Designing a nanobody against an archaeal eL8-family protein

A glutamate on a short helix sits at the centre of this site, flanked by hydrophobic side chains, with lysines around the rim. It belongs to the target, an archaeal protein containing a ribosomal protein eL8/eL30/eS12/Gadd45 domain. Every structure and every effect on binding described here is computed, and none is measured.

Target: MAKKKDVGEELKVLRQKVQDGKAIVGKERVLKQLKSGTLSKVFLSSNCPEKVKEDIQYYAQLAKIPVIELEQNNVELGLFCKKNYFISVVGSIGE

Starting nanobody: EVQLVESGGGLVQAGGSLRLSCVASGISVEDSILAWYRQPPGNERDWVATIGEDRIYYADSVKGRFTVSRDNAKNTLYLQMNSLEPEDTATYYCWDVEEYIWGQGTLVTVSS

Predicted structure:
């Protein structure tokens, strides 16, 4: 059973990265950045498609980048990142 | 501290209407991303609707029947539920998407 407090703290980290302009949005861009080693974390929406989640987790494991599965769905994650489109994958840059 | 308190649930006949309230403290409903979720008995929580700064999104199962609105003066989020069906029976929760805060829930029972 996932702890809601832990997910809430990771969401605060993501909020800070969005405010700092250090959030990378979208599966293709996140995968590219995982290969370059510039990401610190990856965040997935609660309704991220299973195939997308598997690809992200595979490359994140190779890059030793943590993957956080949020309880927010892709609508909510899009709003959180201040976009008017839906987002299933977000990566953060920096420490 | 942020708190969300849902109310307005009850027993209603199919085809009826009900308005749920979510009174917020510690945040401004005008400036927050807020959501309604519901948990049918014995099932997982289902997304109902999310209201952001300038857009409201609804699940397909409730679109056209449910309406989300805000009353900034009362710092309250509303869910107007029309044309209720037995499948709408659930505990309804208000949720602050950014603060990761849930309310305690209010039970809606729709009888056939």
């Amino acid at each position: 059973m996932a702890k809601k407090k832990d997910v809430g703290e990771e969401l605060k980290v993501l909020r800070q990265k969005v405010q700092d302009g250090k959030a990378i949005v979208g599966k293709e861009r996140v995968l590219k950045q995982l290969k370059s080693g510039t990401l610190s974390k990856v965040f997935l929406s609660s309704n991220c498609p299973e195939k997308v989640k598997e690809d992200i987790q595979y490359y994140a494991q190779l890059a030793k980048i943590p993957v956080i599965e949020l309880e927010q769905n892709n609508v909510e994650l899009g709003l959180f990142c201040k976009k008017n489109y839906f987002i299933s994958v977000v990566g953060s840059i920096g420490e | 501290e942020v708190q969300l308190v849902e109310s307005g649930g009850g027993l209603v006949q199919a085809g009826g209407s009900l308005r749920l309230s979510c009174v917020a403290s510690g945040i401004s409903v005008e400036d927050s991303i807020l959501a309604w979720y519901r948990q049918p008995p014995g099932n997982e929580r289902d997304w109902v609707a999310t209201i952001g700064e300038d857009r409201i999104y609804y699940a397909d199962s409730v679109k056209g029947r449910f309406t989300v609105s805000r009353d900034n003066a009362k710092n309250t989020l509303y869910l107007q539920m029309n044309s209720l069906e037995p499948e709408d029976t659930a505990t309804y929760y208000c949720w602050d998407v950014e603060e990761y805060i849930w309310g305690q829930g209010t039970l809606v029972t729709v009888s056939s």

Numbering runs sequentially along each chain rather than following an antibody scheme. The central glutamate is the target's Glu76, which the binder's Tyr37 and Thr50 hydrogen-bond at the outset. Each step makes one or more swaps in the incumbent, the best binder so far, and is compared with it.

1. What does Ala35Leu do at the end of CDR1, where the alanine only grazes the target's Glu76? Prediction: affinity is much lower, and the variant cannot be placed on the target with confidence. Leucine probably needs more room than exists beside the glutamate.

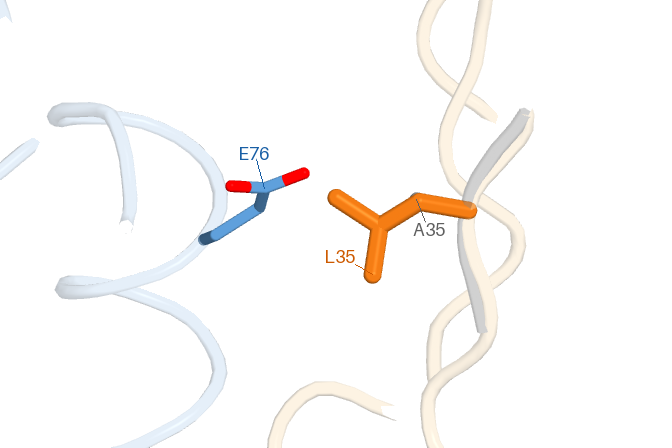
Ala35Leu laid onto the earlier pose near Glu76, with the old side chain gray, the new one orange and the target blue. Dashes in these pictures mark polar contacts in a single prediction; the description keeps to bonds found in a majority of the models.

2. How does Thr50Leu+Val97Ile fare? In CDR2, Thr50 hydrogen-bonds the target's Glu76; in CDR3, Val97 rests on Glu76 and Gln72 and bonds to Gln72 through its backbone. Prediction: the pair is highly damaging, leaving no reliable binding geometry. Leucine cannot supply threonine's hydrogen bond, a plausible cause, though the swaps are not separated here.

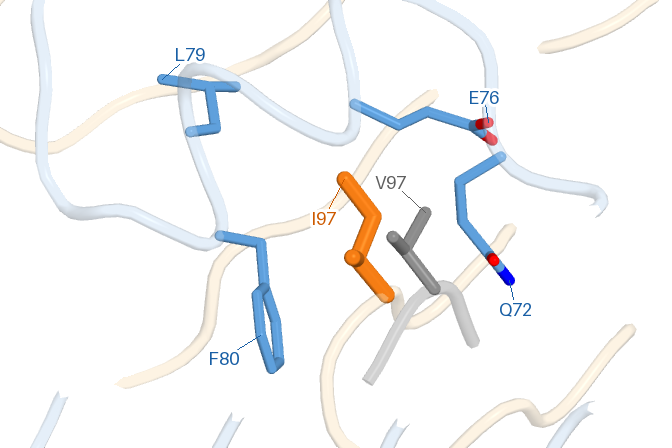
Val97Ile beside the target's Gln72, Glu76, Leu79 and Phe80.

3. What happens with Thr50Tyr, which moves the hydroxyl that bonds to the target's Glu76 onto a ring? Prediction: affinity is far lower, and the placement is uncertain. Tyrosine's hydroxyl lies much farther from the backbone, so it likely overshoots while the ring crowds the interface.

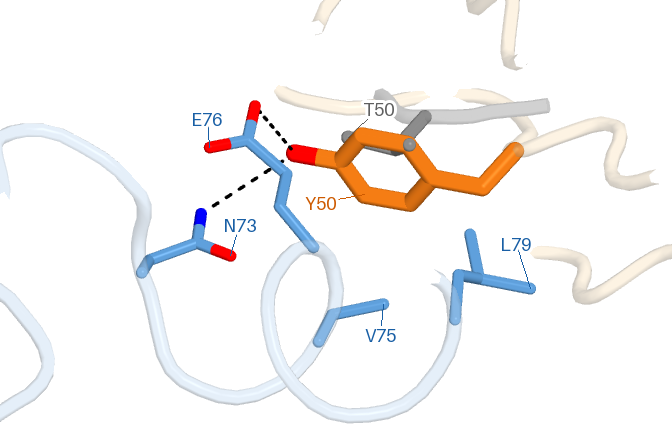
Thr50Tyr near the target's Asn73, Val75, Glu76 and Leu79.

4. What follows from Tyr57Met+Tyr100Arg? In CDR2, Tyr57 covers the target's Val75, Leu79 and Phe86; in CDR3, Tyr100 lies against Lys4, Val7 and Gly8 and hydrogen-bonds Glu71. Prediction: the combination is severely damaging, with no dependable model of the complex. Flexible chains replace both flat rings, and either loss could be responsible.

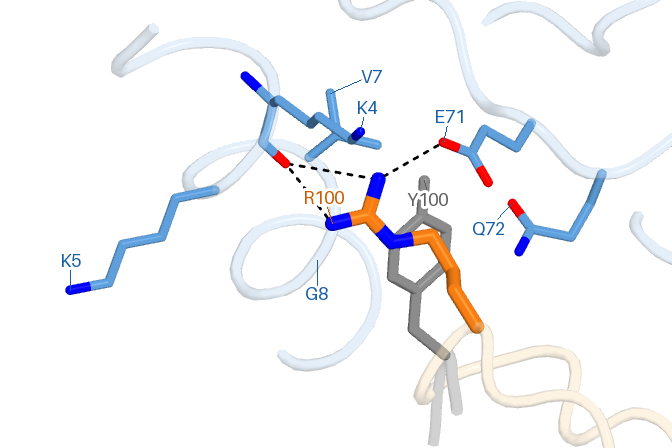
Tyr100Arg among the target's Lys4, Val7, Gly8 and Glu71.

5. How does Thr50Gln compare, offering the target's Glu76 an amide in place of threonine's hydroxyl? Prediction: affinity is again much lower, and no convincing arrangement emerges. Glutamine can donate hydrogen bonds, so polarity alone seems insufficient; the position probably needs a short side chain.

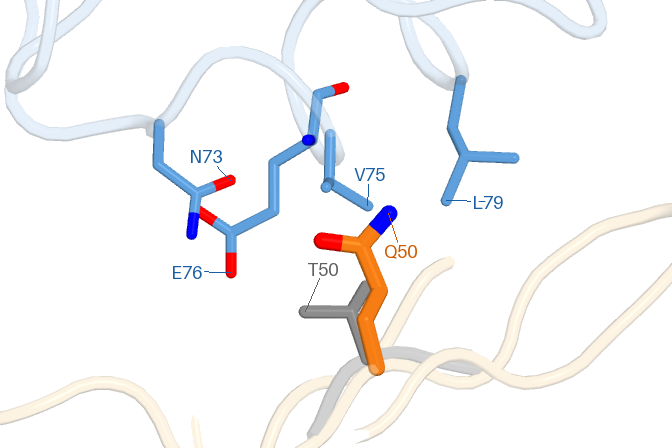
Thr50Gln laid onto the earlier pose near the target's Val75, Glu76 and Leu79.

6. What is the effect of Tyr57Phe, which removes the hydroxyl from the ring covering the target's Val75, Leu79 and Phe86? Prediction: the swap is tolerated, with affinity about unchanged. Phenylalanine meets the same residues, suggesting that the ring does the work. Without a gain, the incumbent keeps tyrosine.

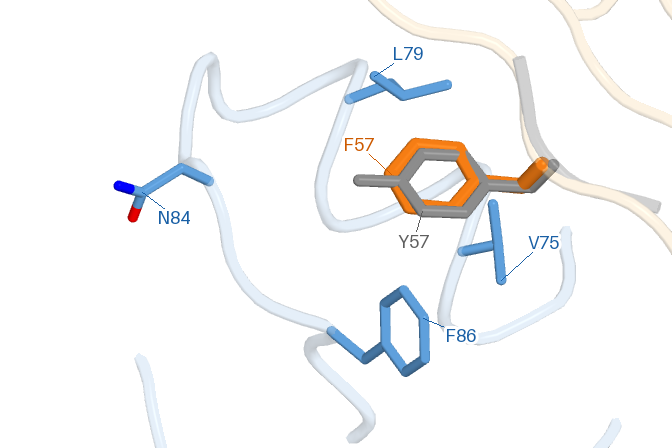
Tyr57Phe against the target's Val75, Leu79 and Phe86.

7. What about Thr50His+Tyr57Ile, which changes both a hydrogen-bond partner of the target's Glu76 and the ring over Val75, Leu79 and Phe86? Prediction: affinity is far lower, and the binder finds no clear seat. Histidine may be too large and isoleucine a poor substitute for a flat ring, but their shares are unknown.

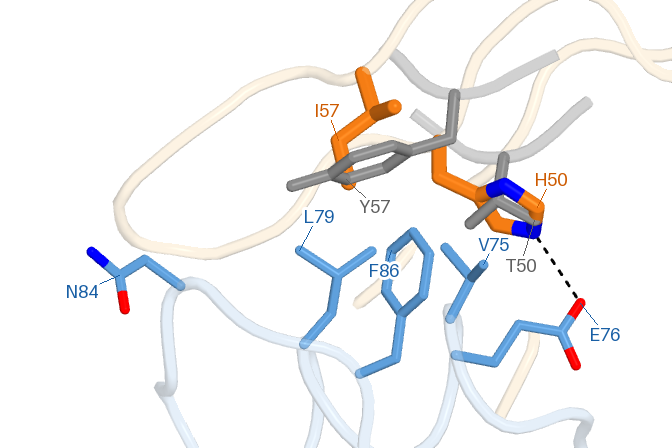
Thr50His+Tyr57Ile facing the target's Val75, Glu76, Leu79 and Phe86.

8. What does Gly52Tyr do in CDR2, where the glycine only brushes the target's Leu79? Prediction: affinity is higher. The new ring settles on Leu79, and the tyrosine hydrogen-bonds the target's Lys82. It probably fills vacant space and buries hydrophobic surface. This variant becomes the incumbent.

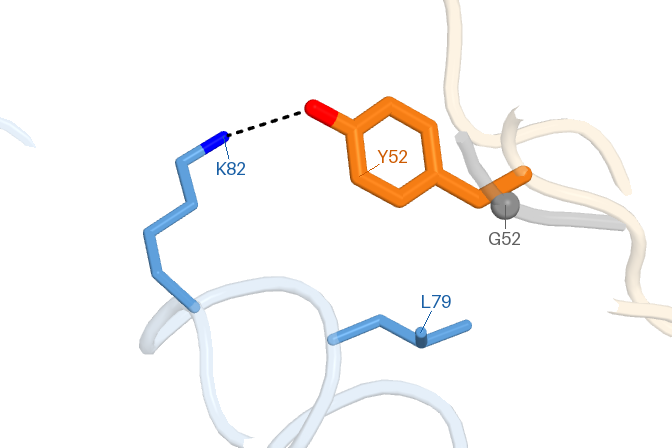
Gly52Tyr beside the target's Leu79 and Lys82.

9. How does Arg55Pro+Tyr57Asn turn out? In CDR2, Arg55 hydrogen-bonds the backbone of the target's Lys83, while Tyr57 spans Val75, Leu79 and Phe86. Prediction: the pair is very damaging. Proline makes no lasting contact, asparagine reaches only Val75, and the binder's Trp95 slips off the target's Glu71 and Glu76. Losing both a polar anchor and hydrophobic cover likely loosens the whole fit.

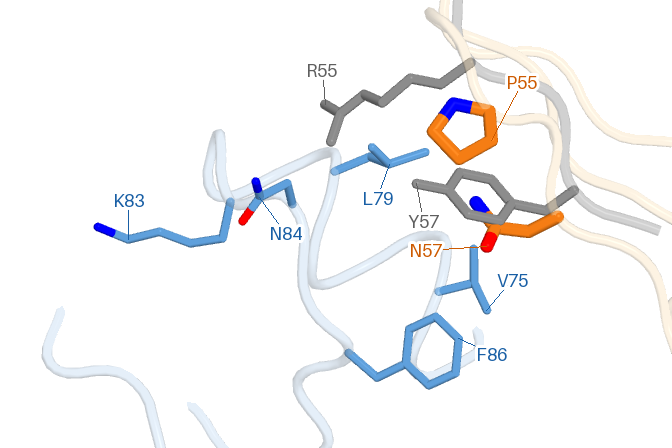
Arg55Pro+Tyr57Asn near the target's Val75, Leu79, Lys83 and Phe86.

10. What comes of Ser28Thr+Tyr100His? Ser28 in CDR1 has no consistent contact, whereas Tyr100 touches the target's Lys4, Val7 and Gly8 and hydrogen-bonds Glu71. Prediction: together the swaps are advantageous, and both enter the incumbent. Thr28 stays off the target, while His100 keeps the bond to Glu71 and rests against it and Leu11. The smaller polar ring may fit this edge better, though neither swap is tested alone.

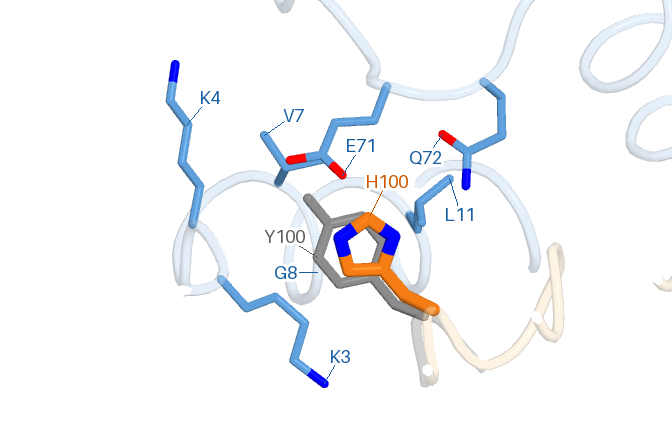
Tyr100His near the target's Lys4, Val7, Gly8, Leu11 and Glu71.

11. What does Arg55Gly+Trp95Arg bring? Arg55 bonds to the backbone of the target's Lys83, and Trp95 in CDR3 lies across Glu71, Gln72 and Glu76. Prediction: affinity is much lower. Arg95 forms a salt bridge with Glu71 but leaves Gln72 and Glu76, and Gly55 has no stable contact. The binder's Tyr57 also loses the target's Phe86, and its Glu98 loses a backbone bond to the target's Arg15. The new charge pair apparently cannot repay these losses.

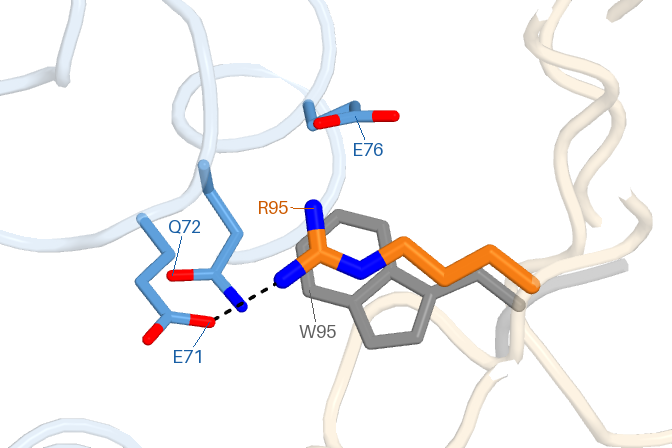
Trp95Arg beside the target's Glu71, Gln72 and Glu76.

12. Where does Val97Ile+Ile101Glu lead? Val97 contacts the target's Gln72 and Glu76, while Ile101, also in CDR3, makes no regular contact. Prediction: affinity is higher, and both swaps are carried forward. Ile97 keeps valine's contacts and adds the target's Phe80; Glu101 remains off the interface. The binder's Glu98 trades its backbone bond to the target's Arg15 for a salt bridge, while Trp95 and His100 stop pressing on the target's Glu76 and Glu71, respectively. Extra hydrophobic contact and the salt bridge may explain the gain, which belongs to the pair. The result also points to Thr50Leu as the likelier problem in step 2.

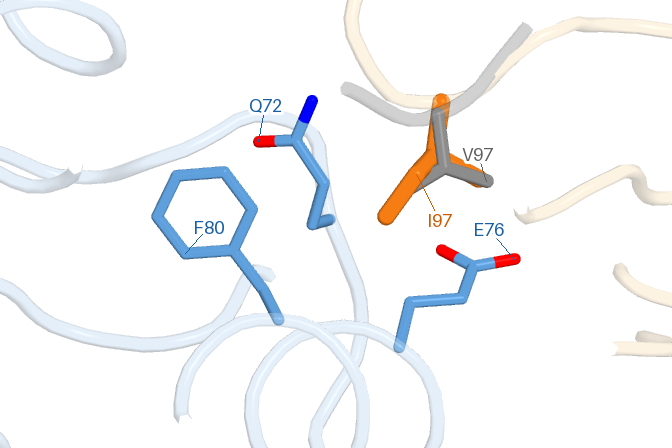
Val97Ile against the target's Gln72, Glu76 and Phe80.

13. What is the result of Ile33Phe+Ile97Val? Ile33 in CDR1 sits on the target's Leu79 and Phe80, and Ile97 on Gln72, Glu76 and Phe80. Prediction: the change is strongly damaging. Val97 gives up Phe80, yet Phe33 adds Glu76 to its contacts and the binder's Glu53 gains a salt bridge with the target's Lys82. These contacts do not explain so large a drop; crowding by phenylalanine is one possibility.

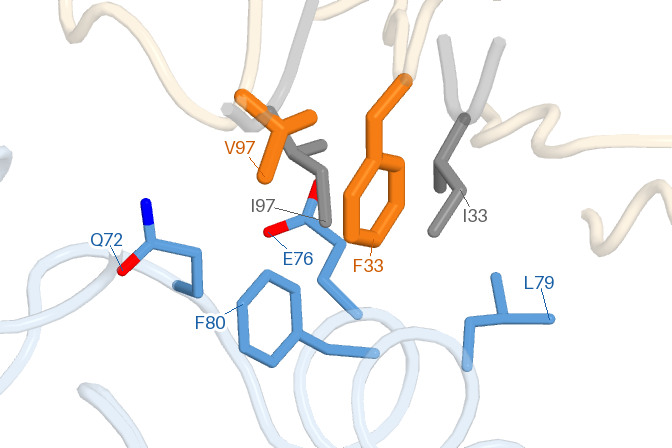
Ile33Phe+Ile97Val near the target's Gln72, Glu76, Leu79 and Phe80.

14. How does Tyr57Leu perform, putting an aliphatic chain where the ring meets the target's Val75, Leu79 and Phe86? Prediction: affinity is far lower, with no trustworthy placement. Since phenylalanine is tolerated here, the patch seems to need an aromatic ring's breadth as well as its hydrophobicity.

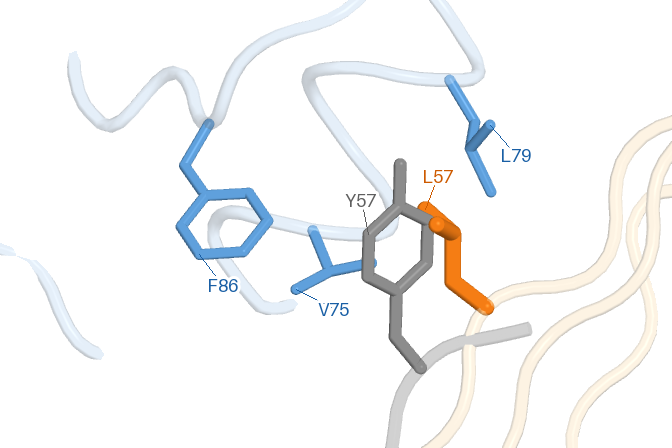
Tyr57Leu facing the target's Val75, Leu79 and Phe86.

15. What happens with Tyr52Asp+Ile97Phe? Tyr52 now simply rests on the target's Leu79, and Ile97 fits against Gln72, Glu76 and Phe80. Prediction: the pair is highly damaging, and the complex is left ill defined. Aspartate puts a charge by a hydrophobic residue, and phenylalanine may overfill isoleucine's space; either could account for it.

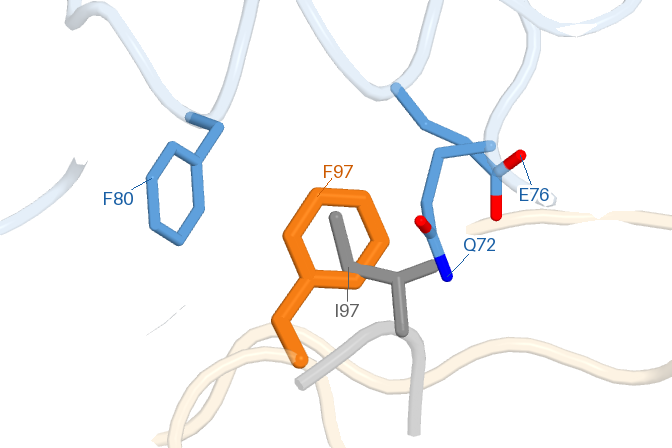
Ile97Phe beside the target's Gln72, Glu76 and Phe80.

16. What does Ile97Lys do, bringing a positive charge to the position that touches the target's Gln72, Glu76 and Phe80? Prediction: affinity is much lower, and no binding mode is well supported. Despite the nearby glutamate, this spot seems to suit a compact, branched hydrophobe better than a long chain whose charge is costly to bury.

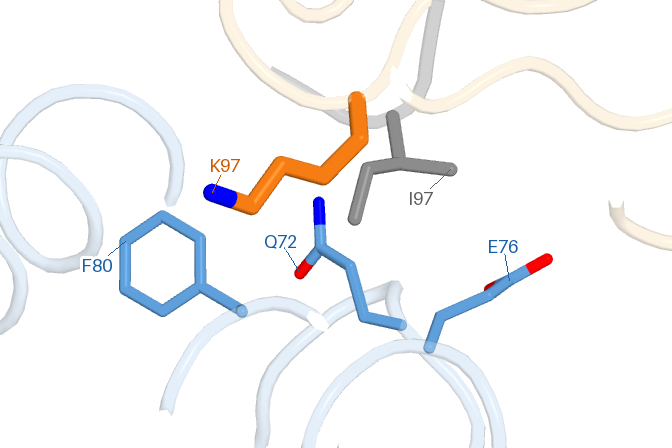
Ile97Lys laid onto the earlier pose near the target's Gln72, Glu76 and Phe80.

17. How does Arg55Tyr fare, replacing the residue that hydrogen-bonds the backbone of the target's Lys83? Prediction: affinity is lower. Tyrosine loses that bond and only skims Leu79. Arginine's reach and hydrogen-bond donors probably suit this target loop better.

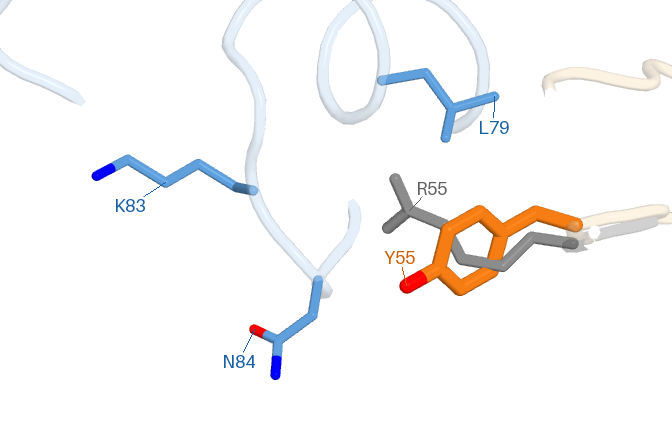
Arg55Tyr near the target's Leu79, Lys83 and Asn84.

18. What follows from Trp95Arg+Ile97Pro? Trp95 lies on the target's Glu71 and Gln72, and Ile97 on Gln72, Glu76 and Phe80. Prediction: the combination is very damaging. Arg95 again forms a salt bridge with Glu71. Pro97 retains Glu76, Phe80 and the backbone bond to Gln72, but neither new residue nestles against Gln72. Lost packing is a likely cause, and proline may also strain the loop.

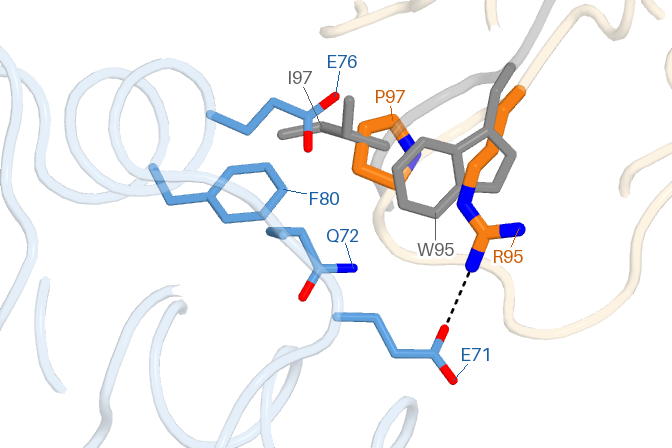
Trp95Arg+Ile97Pro beside the target's Glu71, Gln72, Glu76 and Phe80.

The best design is the incumbent from step 12, carrying Ser28Thr+Gly52Tyr+Val97Ile+Tyr100His+Ile101Glu. Its predicted affinity is much higher than that of the starting nanobody, and its interface is modelled with confidence.

Final nanobody: EVQLVESGGGLVQAGGSLRLSCVASGITVEDSILAWYRQPPGNERDWVATIYEDRIYYADSVKGRFTVSRDNAKNTLYLQMNSLEPEDTATYYCWDIEEHEWGQGTLVTVSS

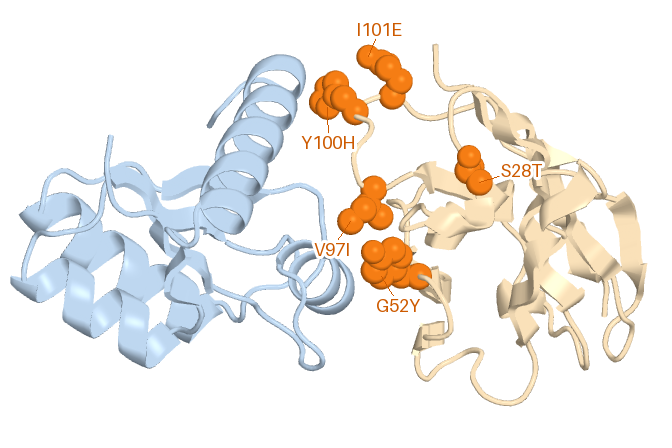
The final complex, with the target pale blue, the binder pale orange and side chains that differ from the start as orange spheres.

Around the target's Glu76, the predictions favor hydrogen bonds from the binder's Tyr37 and short Thr50, with a small residue at 35. On the target's hydrophobic stretch, they favor an aromatic ring at binder position 57 over Val75, Leu79 and Phe86, tyrosine at 52 on Leu79, and isoleucines at 33 and 97 against Phe80. The framework's Trp47, never varied, also covers Val75.

At the rim, the favored design has Arg55 bonding to the backbone of the target's Lys83, Trp95 lying on Glu71 and Gln72, and Glu98 pairing with Arg15. Its His100 hydrogen-bonds Glu71 and, in the final model, leans on Lys4 and Lys5.

The predictions argue against larger residues at binder positions 35 and 50, non-aromatic ones at 57, lysine at 97 and giving up Arg55. Arginine at 95 and phenylalanine at 33 or 97 are also suspect, though seen only in paired swaps. Overall, they favor close-fitting side chains over charges added simply because an opposite charge lies nearby.